Researcher: The site on this target, carboxy-cis,cis-muconate cyclase from leotiomyceta, mixes aromatic side chains with acidic and basic ones. How does a 76-residue minibinder cover the greasy surfaces while accommodating the charges?

The target sequence is: MRLATAFSLLCLGSNAAAKLHHLYVGSFNASAIYNVAFDDEALSLSLVQSFPTSDAHFWIDFDHEKKNIYTTSVSKWSSYKIMNNMSIVHTRSLPLTGSCPGSQSIFLTTSPHPPHRVYGSSFGGDVSCGNVFSVHENGTLSDTVQAFDYGSGSGVHGLALAPGGEMLYSADDTGNAVWTHRVDSRTGEVHLVDRLAAPVSGADPRHIVVHPGGGFAYVVFEGTNRLAVYSIDSDGGLAYANISYPLIPPDHNTTAYWSDEVSLSHSTSYLWASSRSRIPDSPGYITAFTLSPSGEIQSQLFLTPTSSSGGMANAVSPSAFSDEFVALTDNERGFVQIWGFDGVGAGVVDTLELAGNGCCANAIWYD

The starting binder is: MSRKKKIRVPFENVSDSSELFSLYIRKLDELYRQVDKQLDKGIDDDEIELELTGGNISPYLQLEIRKQVKKHVRKR

This is the structural model for those sequences.
């Protein structure tokens, strides 16, 4: 009995030691991608490796098998292959194309459905462009399948696909609207269905996520500091549900803040969102909501100050392995931070300072 | 082509990312004041050109400044 118990404990210890969880982190100013590891037993965060790159990467995302990373790259889009040792190798860059002078790549998302296109949007000019990319069998960026634009005054900062990949939704920050495009199932090309103005002036939709049940989309309003709920009809059309929640304390000055991120937890039972302060050394906020199985918000659990303003980041990123942890990036002090969540409240468990390297933009969980 | 009203905002070199956000906020406040002055004189927003000069201004910092100035003008 003792030897069998000791052997069982050694096996469990080995499995526990293999519970390192890796993230990749982009940056706004440094030309690098970082690999960071979280130990869920020690509750500690460490830098594994920094990978020099030719450009800063404002947004990064995985392909559906997590064998590749796609990035924004200022005037380009890039693909990187993830090697067995977690290192990354640049494989391809494609130009940002379309009728959007002065614009830069800002956001991308990947389709888990064949033909596995990559969708990107641009920002900063008078017009946003959308680009659709094919990939090779190994996930390397291949060609621009489509370049389209969102029209005069647009500034699309966030994208989300419907769960079946049949619709693309775009958060138009500068244009104060949400766009709906139908996705062609054979080619992945998109065709405009609708442009829906935000419900109030100055809302400024920034990022969007769709519940896997397909009935709701959640949009962070950068300007009014609200999390807005949109319903999705059977044809994939969006309508504002006349429901929104505060991302800053109600007694705070709205113009002192700019809300940034919204994301679903691992189980999709929770929705996380964050706000940034425009005042240096003044905190932003982090919040979580409970969701019904169909994606209805049931309650807002807390609204907790973050460790810093967030700078231009405060991008909350729920873990890929558990509902118990989320990452938070900061660009004022330059850190990646882990928050622990117990189903009621959340608090910081560790902070990794990467200041002096131009970090951080967003973080994505490999495992 | 009509001549646009240039608003010039010089940037310091920044070697530390921890100071980048503070620089951004200070320059943005300066830009708001200068843009408001031109708009109060009756100059249209499409006649104003922002010239961000000096330093190692990152592409992202330039995007965010131009975005925020556009939003500031819209909210007037």
């Amino acid at each position: 009995m003792r030897l069998a118990t000791a052997f069982s404990l050694l096996c469990l210890g080995s499995n526990a030691a293999a519970k390192l969880h890796h993230l990749y982190v982009g940056s706004f100013n440094a030309s690098a991608i970082y690999n960071v590891a979280f130990d869920d037993e020690a509750l500690s965060l460490s830098l594994v490796q920094s990978f020099p790159t030719s450009d800063a990467h404002f947004w990064i995302d995985f392909d559906h098998e997590k064998k590749n990373i796609y990035t924004t790259s200022v005037s380009k889009w890039s693909s990187y292959k993830i090697m067995n040792n977690m290192s990354i190798v640049h494989t391809r860059s494609l130009p940002l194309t379309g009728s959007c002078p002065g614009s830069q790549s800002i956001f991308l998302t990947t389709s888990p459905h064949p033909p596995h296109r990559v969708y990107g949007s641009s920002f900063g000019g008078d017009v946003s462009c959308g680009n659709v990319f094919s990939v090779h069998e190994n996930g390397t960026l291949s060609d621009t399948v489509q370049a389209f634009d969102y029209g005069s005054g647009s500034g699309v900062h966030g994208l989300a696909l419907a769960p079946g990949g049949e619709m693309l939704y775009s958060a138009d920050d500068t244009g104060n609207a949400v766009w709906t495009h139908r996705v062609d199932s054979r080619t992945g090309e998109v065709h405009l269905v609708d442009r829906l103005a935000a419900p109030v002036s100055g809302a400024d939709p920034r990022h969007i996520v769709v519940h896997p049940g397909g009935g709701f989309a959640y949009v962070v309003f950068e300007g009014t500091n609200r999390l807005a709920v949109y319903s999705i009809d059977s044809d994939g059309g969006l309508a504002y549900a006349n429901i929104s929640y505060p991302l800053i304390p109600p007694d705070h000055n709205t113009t002192a803040y700019w809300s940034d991120e919204v994301s679903l937890s691992h189980s999709t039972s929770y929705l996380w969102a964050s706000s940034r302060s425009r005042i240096p050394d003044s905190p932003g906020y982090i919040t979580a909501f409970t969701l019904s199985p169909s994606g209805e918000i049931q309650s807002q659990l807390f609204l907790t100050p973050t460790s810093s303003s967030g700078g231009m980041a405060n991008a909350v990123s729920p873990s890929a392995f558990s509902d118990e942890f989320v990452a938070l990036t900061d660009n004022e002090r330059g850190f990646v931070q882990i928050w622990g969540f117990d189903g009621v409240g959340a608090g910081v468990v560790d902070t990794l300072e990467l200041a002096g390297n131009g970090c951080c933009a967003n973080a994505i969980w490999y495992d | 082509m009509s001549r646009k009203k240039k608003i010039r905002v010089p940037f310091e070199n920044v070697s530390d990312s921890s100071e980048l956000f503070s620089l951004y906020i200070r320059k943005l406040d300066e830009l708001y004041r200068q843009v408001d002055k031109q708009l109060d004189k009756g100059i249209d927003d499409d006649e104003i050109e922002l010239e961000l000069t000096g330093g190692n201004i990152s592409p992202y910092l330039q995007l965010e400044i131009r975005k925020q100035v556009k939003k500031h003008v819209r909210k007037r």

Modeller: Structures and outcomes here are all computed predictions about the interface, not measurements. Each variant is compared with the parent, the best design so far.

Researcher: Binder Ser58, in a loop, rests against target Asn29. What is the expected effect of p.Ser58Glu on binding?

Modeller: Essentially none is expected, and the parent stays. Glu58 also rests against Asn29, apparently finding no partner for its charge.

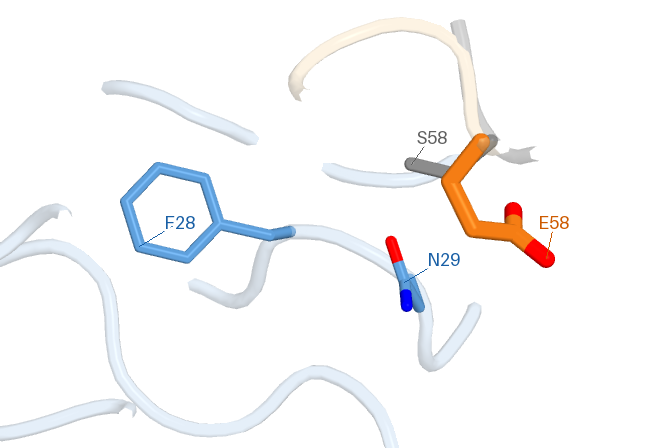
The p.Ser58Glu edit near target Phe28 and Asn29, with the old side chain gray, the new one orange and target residues blue. Each close-up shows one of several predicted models, with close polar atoms joined by dashes; some don't hold up in repeat predictions, and the text doesn't count them.

Researcher: Binder Asp16, another loop residue, has no steady target contact. Would p.Asp16Thr bind better or worse than the parent?

Modeller: Neither; the prediction is about the same, so the edit is dropped. Thr16 grazes target Asn357, and binder Ser17 gains a hydrogen bond to the backbone of target Gly358, without evident benefit.

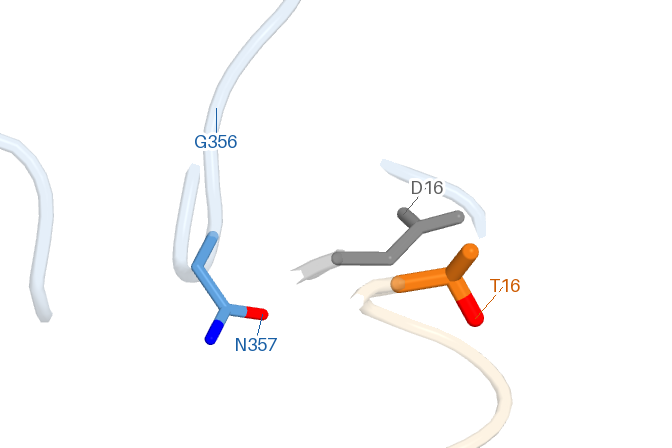
The p.Asp16Thr edit with target Gly356 and Asn357.

Researcher: Binder Lys67, in helix 2, lies against target Phe123 and forms salt bridges with Asp173 and Glu222, close to the target's Arg206 and Arg276. What is the expected outcome of p.Lys67Asn?

Modeller: Probably improved binding, and this becomes the parent. Asn67 keeps the Phe123 contact and hydrogen-bonds to target Thr174. A small, neutral amide plausibly escapes repulsion from the arginines, outweighing the lost salt bridges.

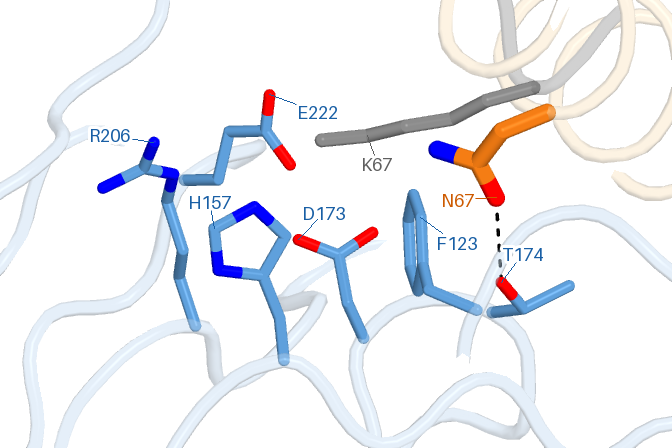
The p.Lys67Asn edit among target Phe123, Asp173, Thr174, Arg206 and Glu222.

Researcher: Binder Tyr60, in helix 2, nestles against target Phe28, Phe58, Ile106 and Met312. Does p.Tyr60Phe improve recognition?

Modeller: No, predicted recognition worsens, so Tyr60 stays. Phe60 keeps those contacts except Ile106. The edit removes only a hydroxyl, suggesting that its reach or polarity matters.

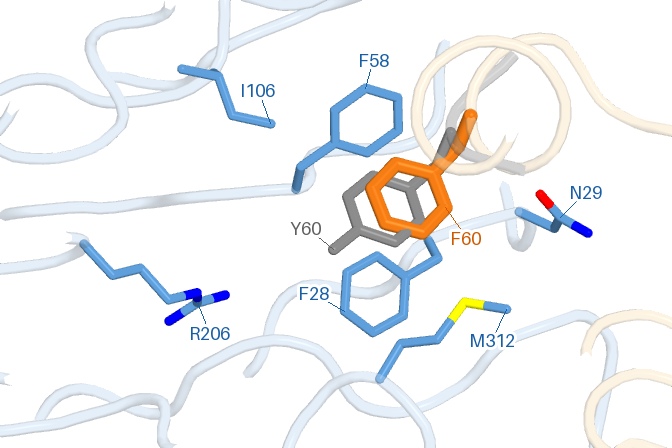
The p.Tyr60Phe edit beside target Phe28, Phe58, Ile106 and Met312.

Researcher: Binder Asn56 sits in a loop without steady target contact. Should I expect p.Asn56Ser to boost binding?

Modeller: Yes, a boost is predicted, and the edit is carried forward. Ser56 makes no steady contact either, so the contacts leave the gain unexplained.

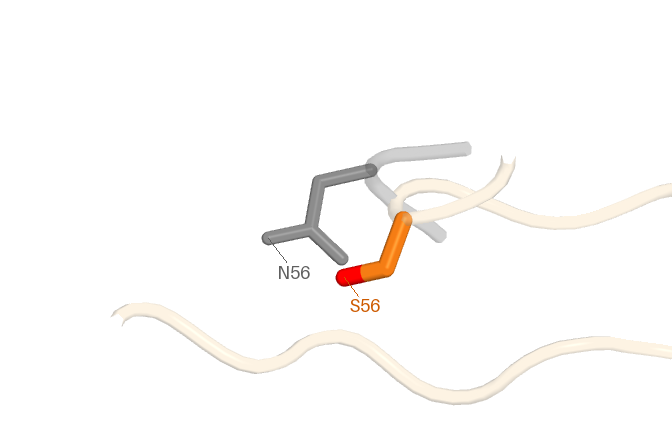
The p.Asn56Ser edit, with no target residue near enough to draw.

Researcher: Binder Asn67 touches target Phe123 and hydrogen-bonds to Thr174. In which direction does p.Asn67Phe move binding?

Modeller: Steeply downward in the prediction, so Asn67 remains. The variant cannot be placed reliably on the target, leaving no new contacts to interpret. A bulky ring unable to hydrogen-bond presumably fits poorly in this polar spot.

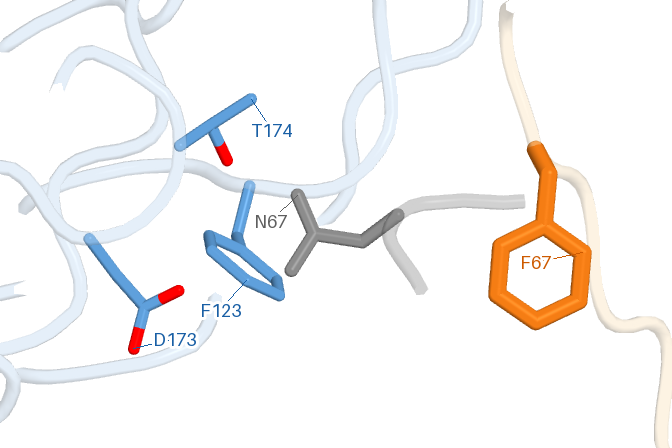
The p.Asn67Phe variant laid onto the parent's pose, with target Phe123, Asp173 and Thr174.

Researcher: In the current parent, binder Tyr60 contacts target Phe28, Phe58 and Met312. What effect is expected from p.Tyr60Leu?

Modeller: It is expected to diminish binding, and is set aside. Leu60 reaches the phenylalanines but not Met312, and binder Gln68 loses its hydrogen bond to target Glu222. As with Phe60, hydrophobicity alone seems insufficient.

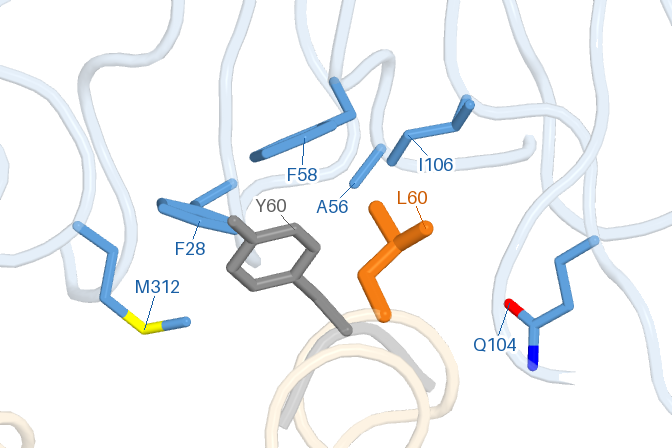
The p.Tyr60Leu edit with target Phe28, Phe58, Ile106 and Met312.

Researcher: Binder Lys71, in helix 2, forms salt bridges with target Asp173, Asp204 and Glu222 and lies along Thr174. Would p.Lys71Ser bind better or worse?

Modeller: Far worse than the parent, by prediction, so Lys71 stays. Ser71 only brushes Asp204. Binder Ile25 also loses contact with target Arg278, and binder Gln68 its bond to target Glu222. Serine probably lacks both the length and the charge this acidic cluster needs.

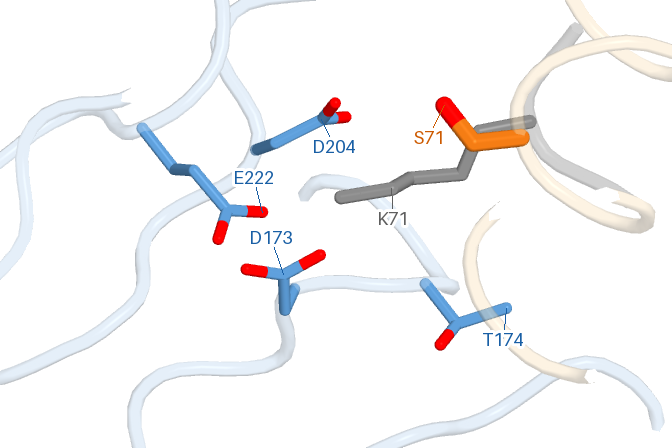
The p.Lys71Ser edit facing target Asp173, Thr174, Asp204 and Glu222.

Researcher: Binder Tyr60 still meets target Phe28, Phe58 and Met312. What outcome do you expect from p.Tyr60His?

Modeller: Probably improved binding, making this the new parent. His60 touches the same residues, so contacts alone do not explain it. Histidine and tyrosine both combine a flat ring with a polar group, which may be why they fare better than phenylalanine and leucine.

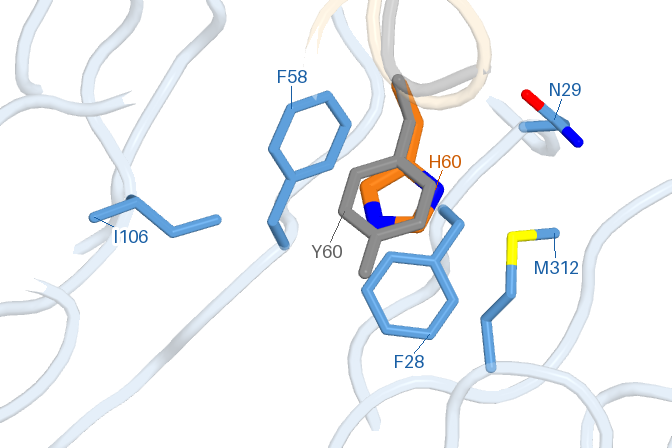
The p.Tyr60His edit beside target Phe28, Phe58 and Met312.

Researcher: Binder Glu64, in helix 2, only skims target Phe123, His157, Trp258 and Met312. Does p.Glu64Tyr improve recognition?

Modeller: No, modelled recognition worsens greatly, and Glu64 is kept. Tyr64 hydrogen-bonds to His157 and presses against Trp258 and Met312. However, binder Ser18 loses its backbone hydrogen bond with target Glu332, binder Tyr24 its contact with target Met312, and binder Gln68 its bond to target Glu222. The large ring may win local contacts by displacing its neighbours.

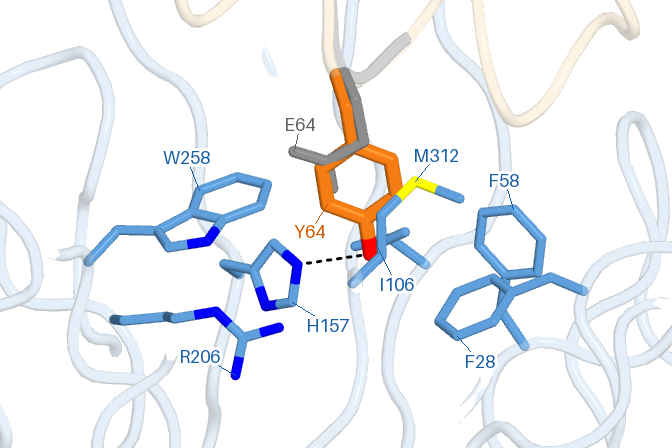
The p.Glu64Tyr edit near target His157, Trp258 and Met312.

Researcher: Binder Leu63, in helix 2, fits against target Phe58, Gln104, Ile106 and Phe123. Should I expect a boost from p.Leu63Val?

Modeller: No, expect a decline; the parent stands. Val63 touches target Gln104, Phe123 and Gly124 but misses Phe58 and Ile106, while binder His60 loses target Met312. Valine is likely too short to fill this hydrophobic space.

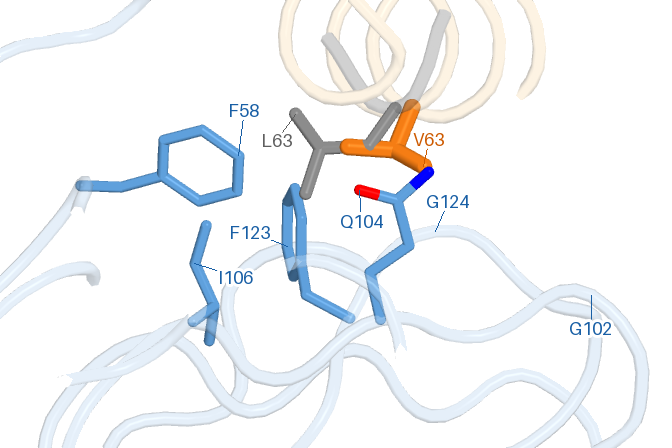
The p.Leu63Val edit among target Phe58, Gln104, Ile106, Phe123 and Gly124.

Researcher: Binder Tyr24, in helix 1, leans on target Trp258 and Met312. Which way does p.Tyr24Phe shift binding?

Modeller: Upward: predicted binding improves, and the edit joins the parent. Phe24 keeps the same partners. Binder Glu64 settles against target Trp258, while binder Phe21 loses target Arg278. These largely nonpolar partners may prefer a ring with no hydroxyl to bury.

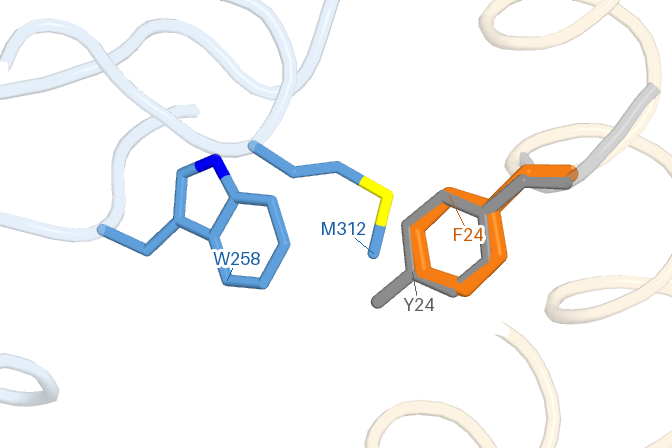
The p.Tyr24Phe edit against target Trp258 and Met312.

Researcher: Binder Lys71 retains its salt bridges with target Asp173, Asp204 and Glu222. What is the expected effect of p.Lys71Tyr?

Modeller: It is expected to diminish binding sharply, so Lys71 is retained. Tyr71 lies against Asp204 but forms no salt bridges, and binder His60, Leu63 and Gln68 also lose contacts. With small serine and large tyrosine both faring badly, the missing positive charge is the likeliest cause.

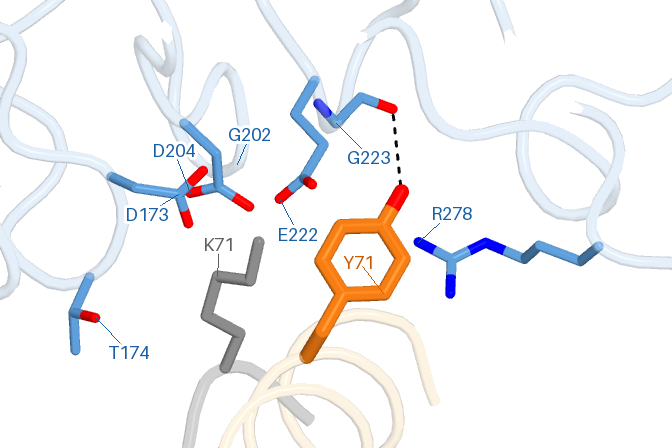
The p.Lys71Tyr edit facing target Asp173, Thr174, Asp204 and Glu222.

Researcher: Which design is best overall?

Modeller: The one carrying p.Tyr24Phe, p.Asn56Ser, p.Tyr60His and p.Lys67Asn. It is predicted to bind far better than the starting binder, with a confidently modelled interface.

Its sequence is: MSRKKKIRVPFENVSDSSELFSLFIRKLDELYRQVDKQLDKGIDDDEIELELTGGSISPHLQLEIRNQVKKHVRKR

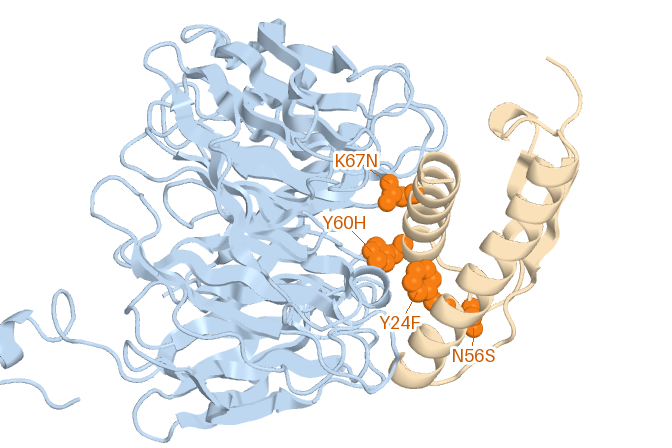
The whole final complex, with the target pale blue, the binder pale orange and side chains that differ from the start as orange spheres.

Researcher: What does this target want from a binder?

Modeller: Along binder helix 2, the predictions favor a polar ring at 60, best histidine, against target Phe28, Phe58 and Met312, and leucine's reach at 63. They favor a small neutral amide at 67 beside target Thr174, and lysine at 71 for the target's Asp173, Asp204 and Glu222. Binder Gln68, never varied, hydrogen-bonds to target Glu222 and Arg278.

In helix 1, they favor phenylalanine at 24 against target Trp258 and Met312, with the unedited binder Phe21 and Ile25 extending the contact surface. Serine is preferred at loop position 56 for unclear reasons, while the edits at 16 and 58 change little.

The predictions argue against bulky rings at 64 or 67, purely nonpolar side chains at 60, a shorter residue at 63, and removing the charge at 71.